The binder, a nanobody, covers a largely helical surface of a helix-turn-helix protein from Selenomonadales. Leucines, isoleucines and alanines lie there among lysines and acidic residues, with glycines in the adjoining loops.

Target sequence: MDITKRIIELRELKGYSTNKLAAIAGLSQGFVRQIELGEKQPTVDSMSKICAGLGISLSDFFSDEETEIPIDIKQLVTIAKTLTPGQREALQLFLERMKNDIQ

Starting nanobody: EVQLVESGGGLVQPGGSLTLSCAASGSIDSSYAMAWYRQAPGKKRELVAEISSLGGAYYMDSVKGRFTISRDNAKNSVYLQMNSLRAEDTAVYYCAASRIGRRGELTAHWGQGTLVTVSS

Computed backbone of the complex, before any changes:
């Protein structure tokens, strides 16, 4: 997840300028601009304030469909980590063949 | 069932004060940003003040120093203290609540408004 891009997208959805977001978040204008430019990393405290200013919960801000990976897929990833690069390449080819045959 | 109910409007002389209140019910909780908007006859609705769930506030330039927005999360209410009122502040004042969901969907609710008239 690109935190900076998501902040900008949600701020624009609300019709907020960077200055307005800073005011409602209770943060300085320069600090919010530096976060949006990638010049500073937000803290947990500043993220809480930015999310409150945007009207989104912290959990919803960091939610990603990729984080909802089924447990059986997570187990497969764990096994794949123990393989050599060549074995992983072979596994990938096998999975692509299975995907095409099932169609 | 979601409701925002404004109160506290009325007729006041220039230089006077009023406090507007807005009570939220239903699914509107302390996670919502709350705001006051106003609309004078023949004009567009404009944002007056907004307050985040954590208490950070924004004000339009013409009301800075005269108006104060506050919230009481225990009562699920937002307030607008209006001091040094001017004729130009005459408008219907609307309470609004908004939140953004995980997929970026904006949810917004509006009250029915309360009239503030500033006249000699």
């Amino acid at each position: 997840m690109d935190i900076t891009k998501r902040i900008i997208e949600l701020r624009e959805l609300k019709g907020y300028s960077t200055n307005k977001l800073a005011a409602i978040a209770g943060l300085s204008q320069g600090f919010v601009r530096q976060i949006e430019l990638g010049e500073k990393q937000p803290t947990v405290d500043s993220m809480s304030k930015i999310c409150a200013g945007l009207g989104i919960s912290l959990s919803d801000f960091f939610s990603d469909e990729e984080t909802e990976i089924p447990i059986d897929i997570k187990q497969l990833v764990t096994i794949a980590k123990t393989l050599t690069p060549g074995q992983r390449e072979a596994l990938q080819l096998f999975l692509e063949r299975m995907k095409n045959d099932i169609q | 069932e979601v409701q925002l109910v404004e109160s506290g409007g009325g007729l006041v002389q220039p230089g006077g004060s009023l406090t507007l209140s807005c009570a939220a019910s239903g699914s509107i909780d302390s996670s919502y940003a709350m705001a006051w908007y106003r609309q004078a006859p023949g004009k567009k609705r404009e944002l007056v003040a907004e307050i985040s769930s954590l208490g950070g506030a924004y004000y339009m330039d013409s009301v800075k120093g005269r108006f104060t927005i506050s919230r009481d999360n225990a009562k699920n209410s937002v307030y607008l203290q209006m001091n040094s009122l001017r004729a130009e502040d005459t408008a219907v004042y609307y309470c609004a609540a908004s939140r953004i969901g995980r997929r970026g969907e904006l949810t917004a609710h509006w009250g029915q408004g309360t009239l503030v008239t500033v006249s000699s």

Residues are numbered sequentially along each chain, not by an antibody scheme. Every structure here is predicted, and every verdict on binding comes from scoring those modelled interfaces, not from measurement. Each candidate is built on the baseline, the best design so far, and compared with it.

## Candidate 1: Glu50Thr and Tyr58Val

In CDR2, Glu50 forms a salt bridge with target Lys14, hydrogen-bonds to Tyr16 and touches Ile24, while the binder's Tyr58 lies against target Lys20, Ala23 and Ile24. Replacing both is predicted to diminish binding sharply, so the baseline stays. The model cannot place this candidate reliably. Shorter, branched side chains may leave the patch uncovered, but neither replacement can be blamed alone.

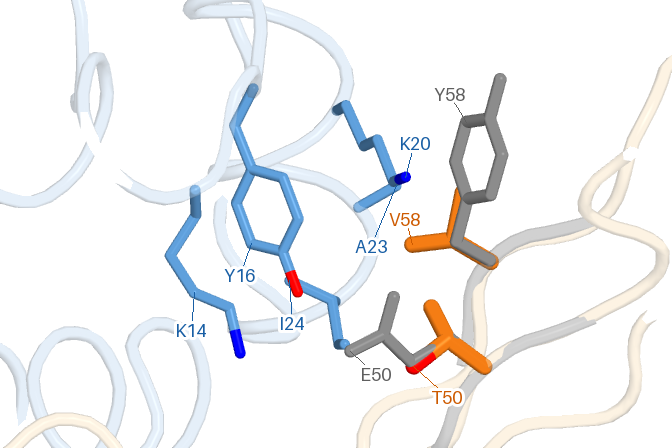
Glu50Thr and Tyr58Val overlaid on the earlier pose, with old side chains gray, new ones orange, and target Lys14, Tyr16, Lys20, Ala23 and Ile24 blue. The close-ups each come from a single predicted structure, whose polar contacts are dashed; only those that persist from model to model count as bonds in the text.

## Candidate 2: Thr107Ile

Thr107, in CDR3, has no lasting contact with the target. The candidate is superior by the score and becomes the baseline. Isoleucine makes no steady contact either. Elsewhere, binder Ile100 gains target Leu54, and Arg102 loses a backbone hydrogen bond to target Arg6, so any benefit seems indirect.

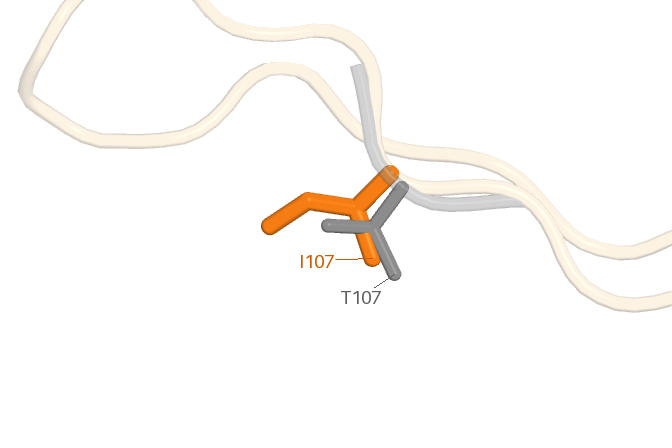
Thr107Ile, with no target residue near enough to draw.

## Candidate 3: Ser98Glu and Ile100Trp

In CDR3, Ser98 hydrogen-bonds to target Lys14. Ile100 nestles among target Leu10, Leu13, Lys14, Leu54 and Ile56, bonding backbone to backbone with Gly55. By the model, this candidate is less likely to bind, and it is dropped.

Glutamate forms a salt bridge with Lys14, and tryptophan keeps most contacts, trading packing against target Leu54 for a hydrogen bond to its backbone. Binder Glu50 stops resting against target Tyr16. The indole may be too bulky, though its effect is not isolated.

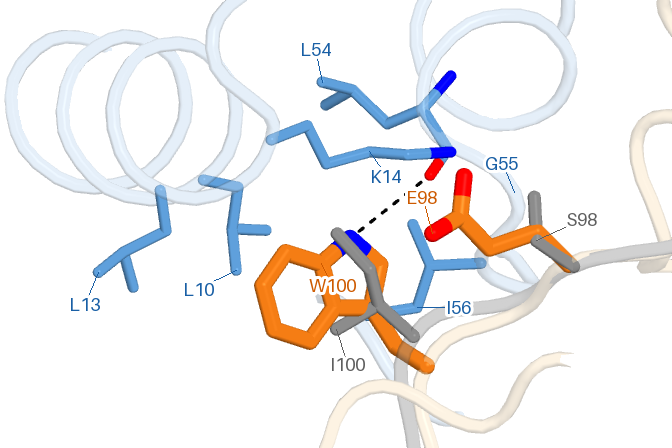
Ser98Glu and Ile100Trp near target Leu10, Lys14 and Leu54, with the old binder overlaid on the new pose.

## Candidate 4: Ala33Pro and Ile51Val

Ala33 in CDR1 only grazes target Lys14, and Ile51 in CDR2 has no stable target partner. The pair is predicted to boost binding, and both carry forward. Proline rests on target Gly55. Binder Ser98 adds a backbone hydrogen bond to target Lys14, while Arg99 reaches target Gly55 and forms a salt bridge with Asp60. The loops may settle better, through either replacement or both.

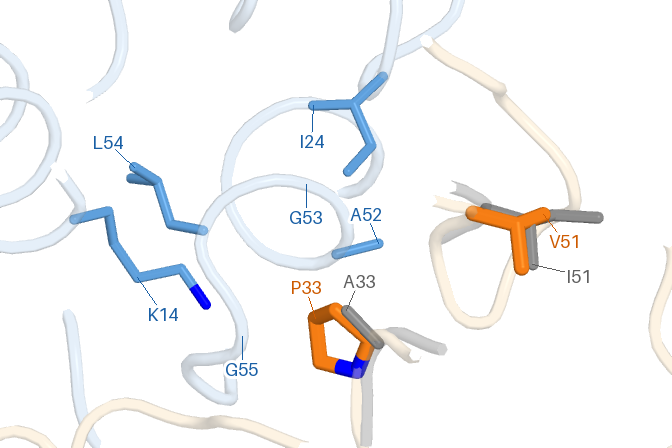
Ala33Pro and Ile51Val, with target Lys14, Ile24 and Gly55.

## Candidate 5: Ala57Ser

Ala57, in CDR2, brushes target Ala23 and Ile24. The score is essentially unchanged, and alanine stays. Serine makes a backbone-to-backbone hydrogen bond with Ala23, but binder Arg99 loses its salt bridge; the changes may cancel or simply matter little.

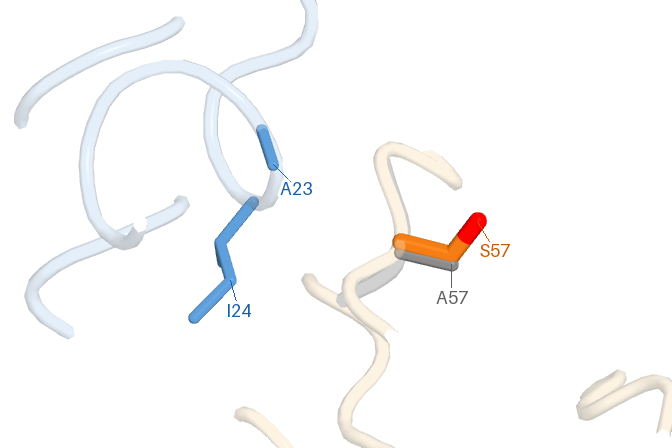
Ala57Ser beside target Ala23 and Ile24.

## Candidate 6: Glu50Leu

In this baseline, Glu50 touches target Tyr16 and Ile24, hydrogen-bonds to Tyr16 and pairs its charge with Lys20. Predicted binding holds level, and the replacement is not adopted. Leucine retains only the packing, while binder Ser52 loses a hydrogen bond and Arg99 its salt bridge. Filling this space may matter more than carrying a charge.

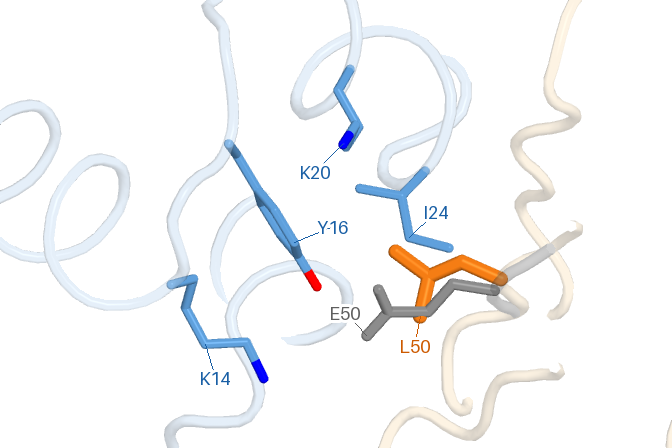
Glu50Leu among target Lys14, Tyr16, Lys20 and Ile24.

## Candidate 7: Arg99Lys

Arg99, in CDR3, lies against target Gly55 and forms a salt bridge with Asp60. The model finds the candidate about as likely to bind, so arginine remains. Lysine keeps the Gly55 contact without the bridge, suggesting that this charge pair contributes little.

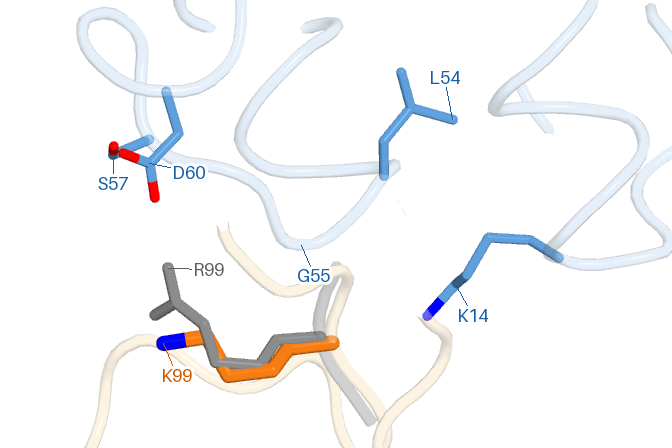
Arg99Lys near target Gly55 and Asp60.

## Candidate 8: Arg102Lys

Further along CDR3, Arg102 leans on target Asp60 and also pairs with its charge. The candidate ties with the baseline, which stands. Lysine still touches Asp60, but neither it nor binder Arg99 forms a salt bridge. Competition from water often makes such bridges worth little, as may be true here.

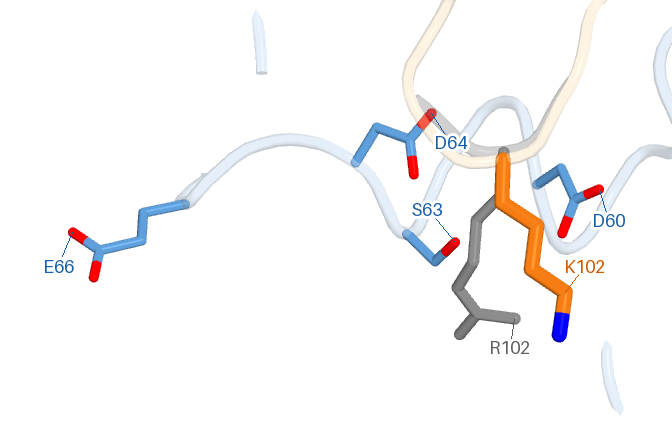
Arg102Lys near target Asp60 and Ser63.

## Candidate 9: Leu106Asp

Leu106, in CDR3, makes a hydrophobic contact with target Leu13. Aspartate is inferior by the score and is discarded. It finds no steady partner, and although binder Arg102 gains target Ser63, the binder's Leu47, Glu50 and Ser98 all lose contacts. A short, charged side chain probably suits this nonpolar spot poorly.

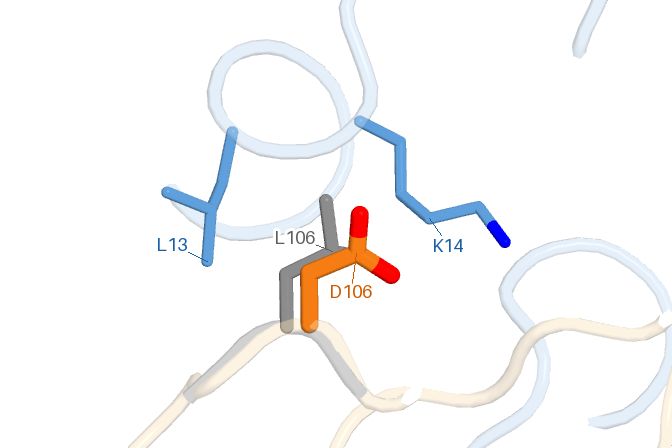
Leu106Asp beside target Leu13 and Lys14.

## Candidate 10: Ser98Thr and Leu106Phe

Ser98 hydrogen-bonds to target Lys14 through backbone and side chain, while Leu106 meets target Leu13. Together the replacements are predicted to diminish binding, and neither is kept. Phenylalanine touches Leu13 and Lys14, but threonine lacks the backbone bond. Extra bulk at either position could be displacing CDR3.

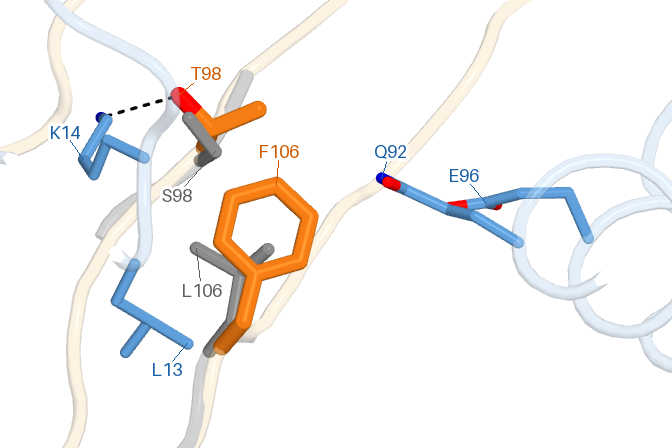
Ser98Thr and Leu106Phe near target Leu13 and Lys14, with the old binder overlaid on the new pose.

## Candidate 11: Ser52Ile and Ser53Trp

In CDR2, Ser52 hydrogen-bonds to the backbone of target Ile24 and touches that residue and Ala52. Its neighbour Ser53 only skims target Ala52. By the model, binding becomes far less likely, so the baseline holds.

Isoleucine contacts target Ile24, Ala52 and Gly53, and tryptophan leans on Ala52. However, the hydrogen bond disappears, and binder Leu47, Glu50 and Tyr58 lose packing. Crowding or the missing hydroxyl could be responsible.

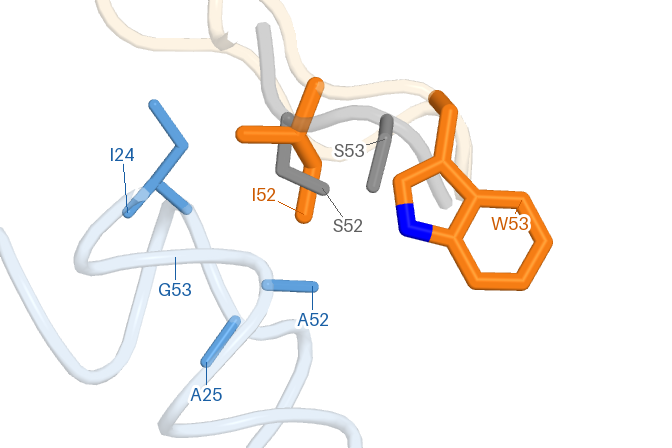
Ser52Ile and Ser53Trp against target Ile24, Ala52 and Gly53.

## Candidate 12: Tyr58His and Gly101Asn

Tyr58 covers target Lys20 and Ala23, while Gly101 in CDR3 hardly reaches target Ile56 and Asp60. The result is inferior by the score and is set aside. Both new residues keep those contacts. Binder Leu47 loses target Lys20 and Ser98 loses its backbone bond, though Arg102 regains its bond to target Arg6. These scattered shifts do not single out either replacement.

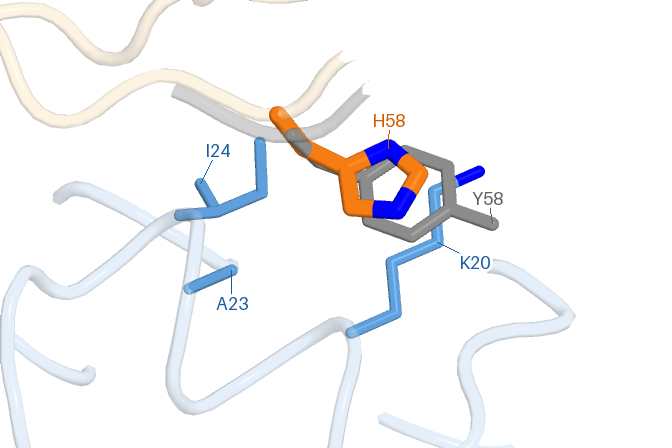
Tyr58His beside target Lys20, Ala23 and Ile24.

## Candidate 13: Gly56Phe

Gly56, in CDR2, has only faint contact with target Ala23, Ile24 and Gly26. Phenylalanine is predicted to boost binding and joins the baseline. It spreads over target Ile24, Ala25, Gly26 and Lys49. The newly covered surface apparently outweighs losing binder Ser52's contact with target Ala52 and binder Arg99's salt bridge.

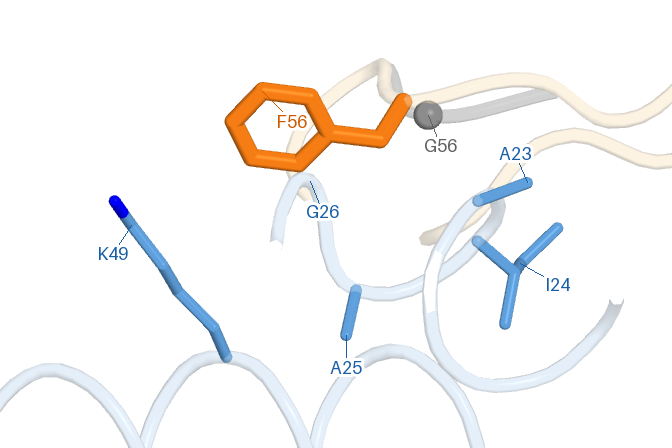
Gly56Phe against target Ile24, Ala25, Gly26 and Lys49.

## Candidate 14: Arg102Asn

Arg102 now lies against target Asp60 and Ser63, with a salt bridge to the former and a hydrogen bond to the latter. Predicted binding scarcely moves, and arginine is retained. Asparagine just brushes Asp60, and binder Ile100 loses target Leu13. As with lysine, the arginine's polar contacts appear dispensable.

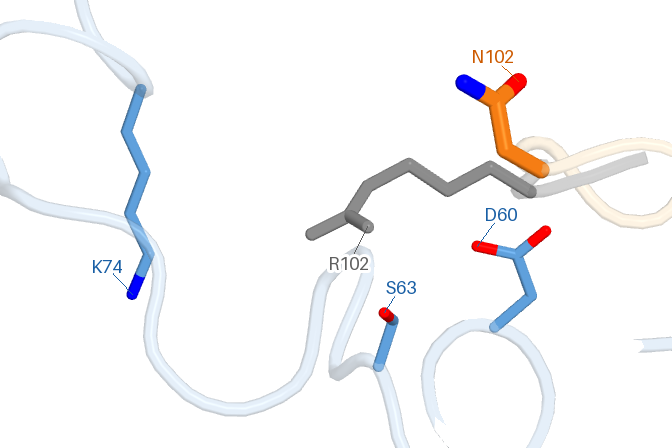
Arg102Asn near target Asp60 and Ser63.

## Candidate 15: Glu50Tyr

Glu50 still engages target Tyr16, Lys20 and Ile24. Tyrosine proves greatly inferior by the score and is rejected. No dependable pose emerges, so its contacts are unknown. Since leucine was tolerated, the large, rigid ring is a likelier cause than the lost charge.

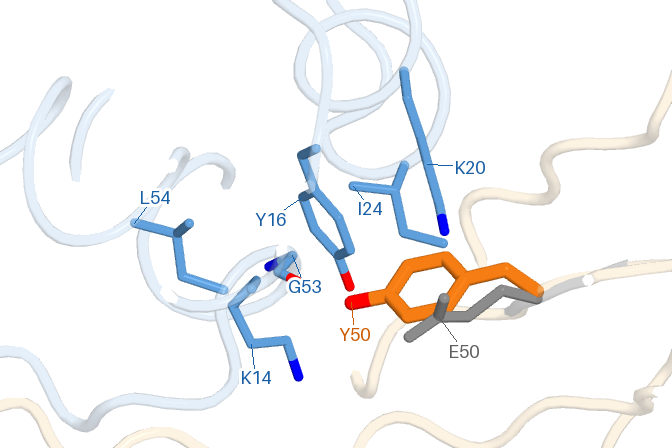
Glu50Tyr overlaid on the earlier pose, near target Tyr16, Lys20 and Ile24.

## Candidate 16: Ser52Ile

Ser52 touches target Ile24 and hydrogen-bonds to its backbone. This replacement alone makes binding much less likely, by the model, so serine stays. Isoleucine meets target Ile24 and Ala52 without the hydrogen bond, and binder Leu54 loses target Lys49 and Ala52. The position seems to need a small, polar side chain, which could also explain candidate 11.

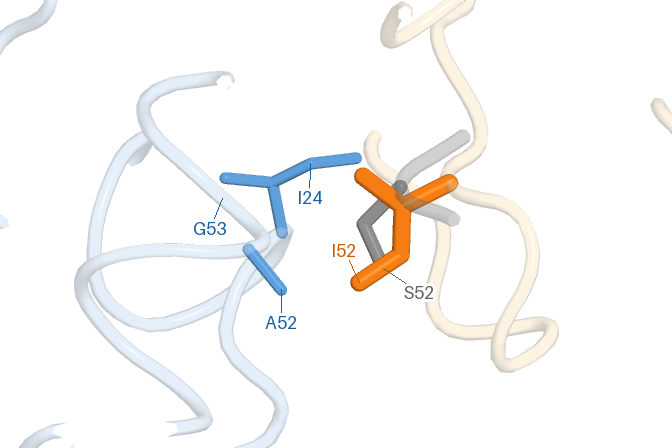
Ser52Ile beside target Ile24, Ala52 and Gly53.

## What the predictions favor

The best design overall is candidate 13, carrying Ala33Pro, Ile51Val, Gly56Phe and Thr107Ile. It is far superior to the start by the score, and its interface is predicted with confidence.

Final sequence: EVQLVESGGGLVQPGGSLTLSCAASGSIDSSYPMAWYRQAPGKKRELVAEVSSLGFAYYMDSVKGRFTISRDNAKNSVYLQMNSLRAEDTAVYYCAASRIGRRGELIAHWGQGTLVTVSS

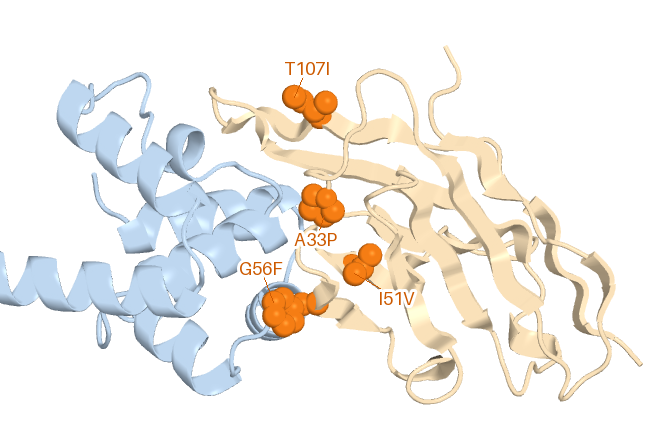
The final complex, with the target pale blue, the binder pale orange and side chains changed from the start as orange spheres.

The predictions favor hydrophobic coverage supported by backbone hydrogen bonds. In CDR2, that means an aromatic ring at 56 over target Ile24 to Gly26, a small hydrogen-bonding serine at 52, and a medium-sized glutamate or leucine at 50, with Tyr58 retained. In CDR3, they favor aliphatic Ile100 and Leu106 around target Leu13, and Ser98 bonded to target Lys14. Ile107 and the Pro33–Val51 pair are worth keeping, perhaps for shaping the loops, while salt bridges from binder positions 99 and 102 appear optional.

The model disfavors tyrosine at 50, isoleucine at 52 and aspartate at 106, as well as enlarging 98 together with 100 or 106. Added bulk pays off where glycine left target surface uncovered, but tends to cost predicted binding where a side chain already fits.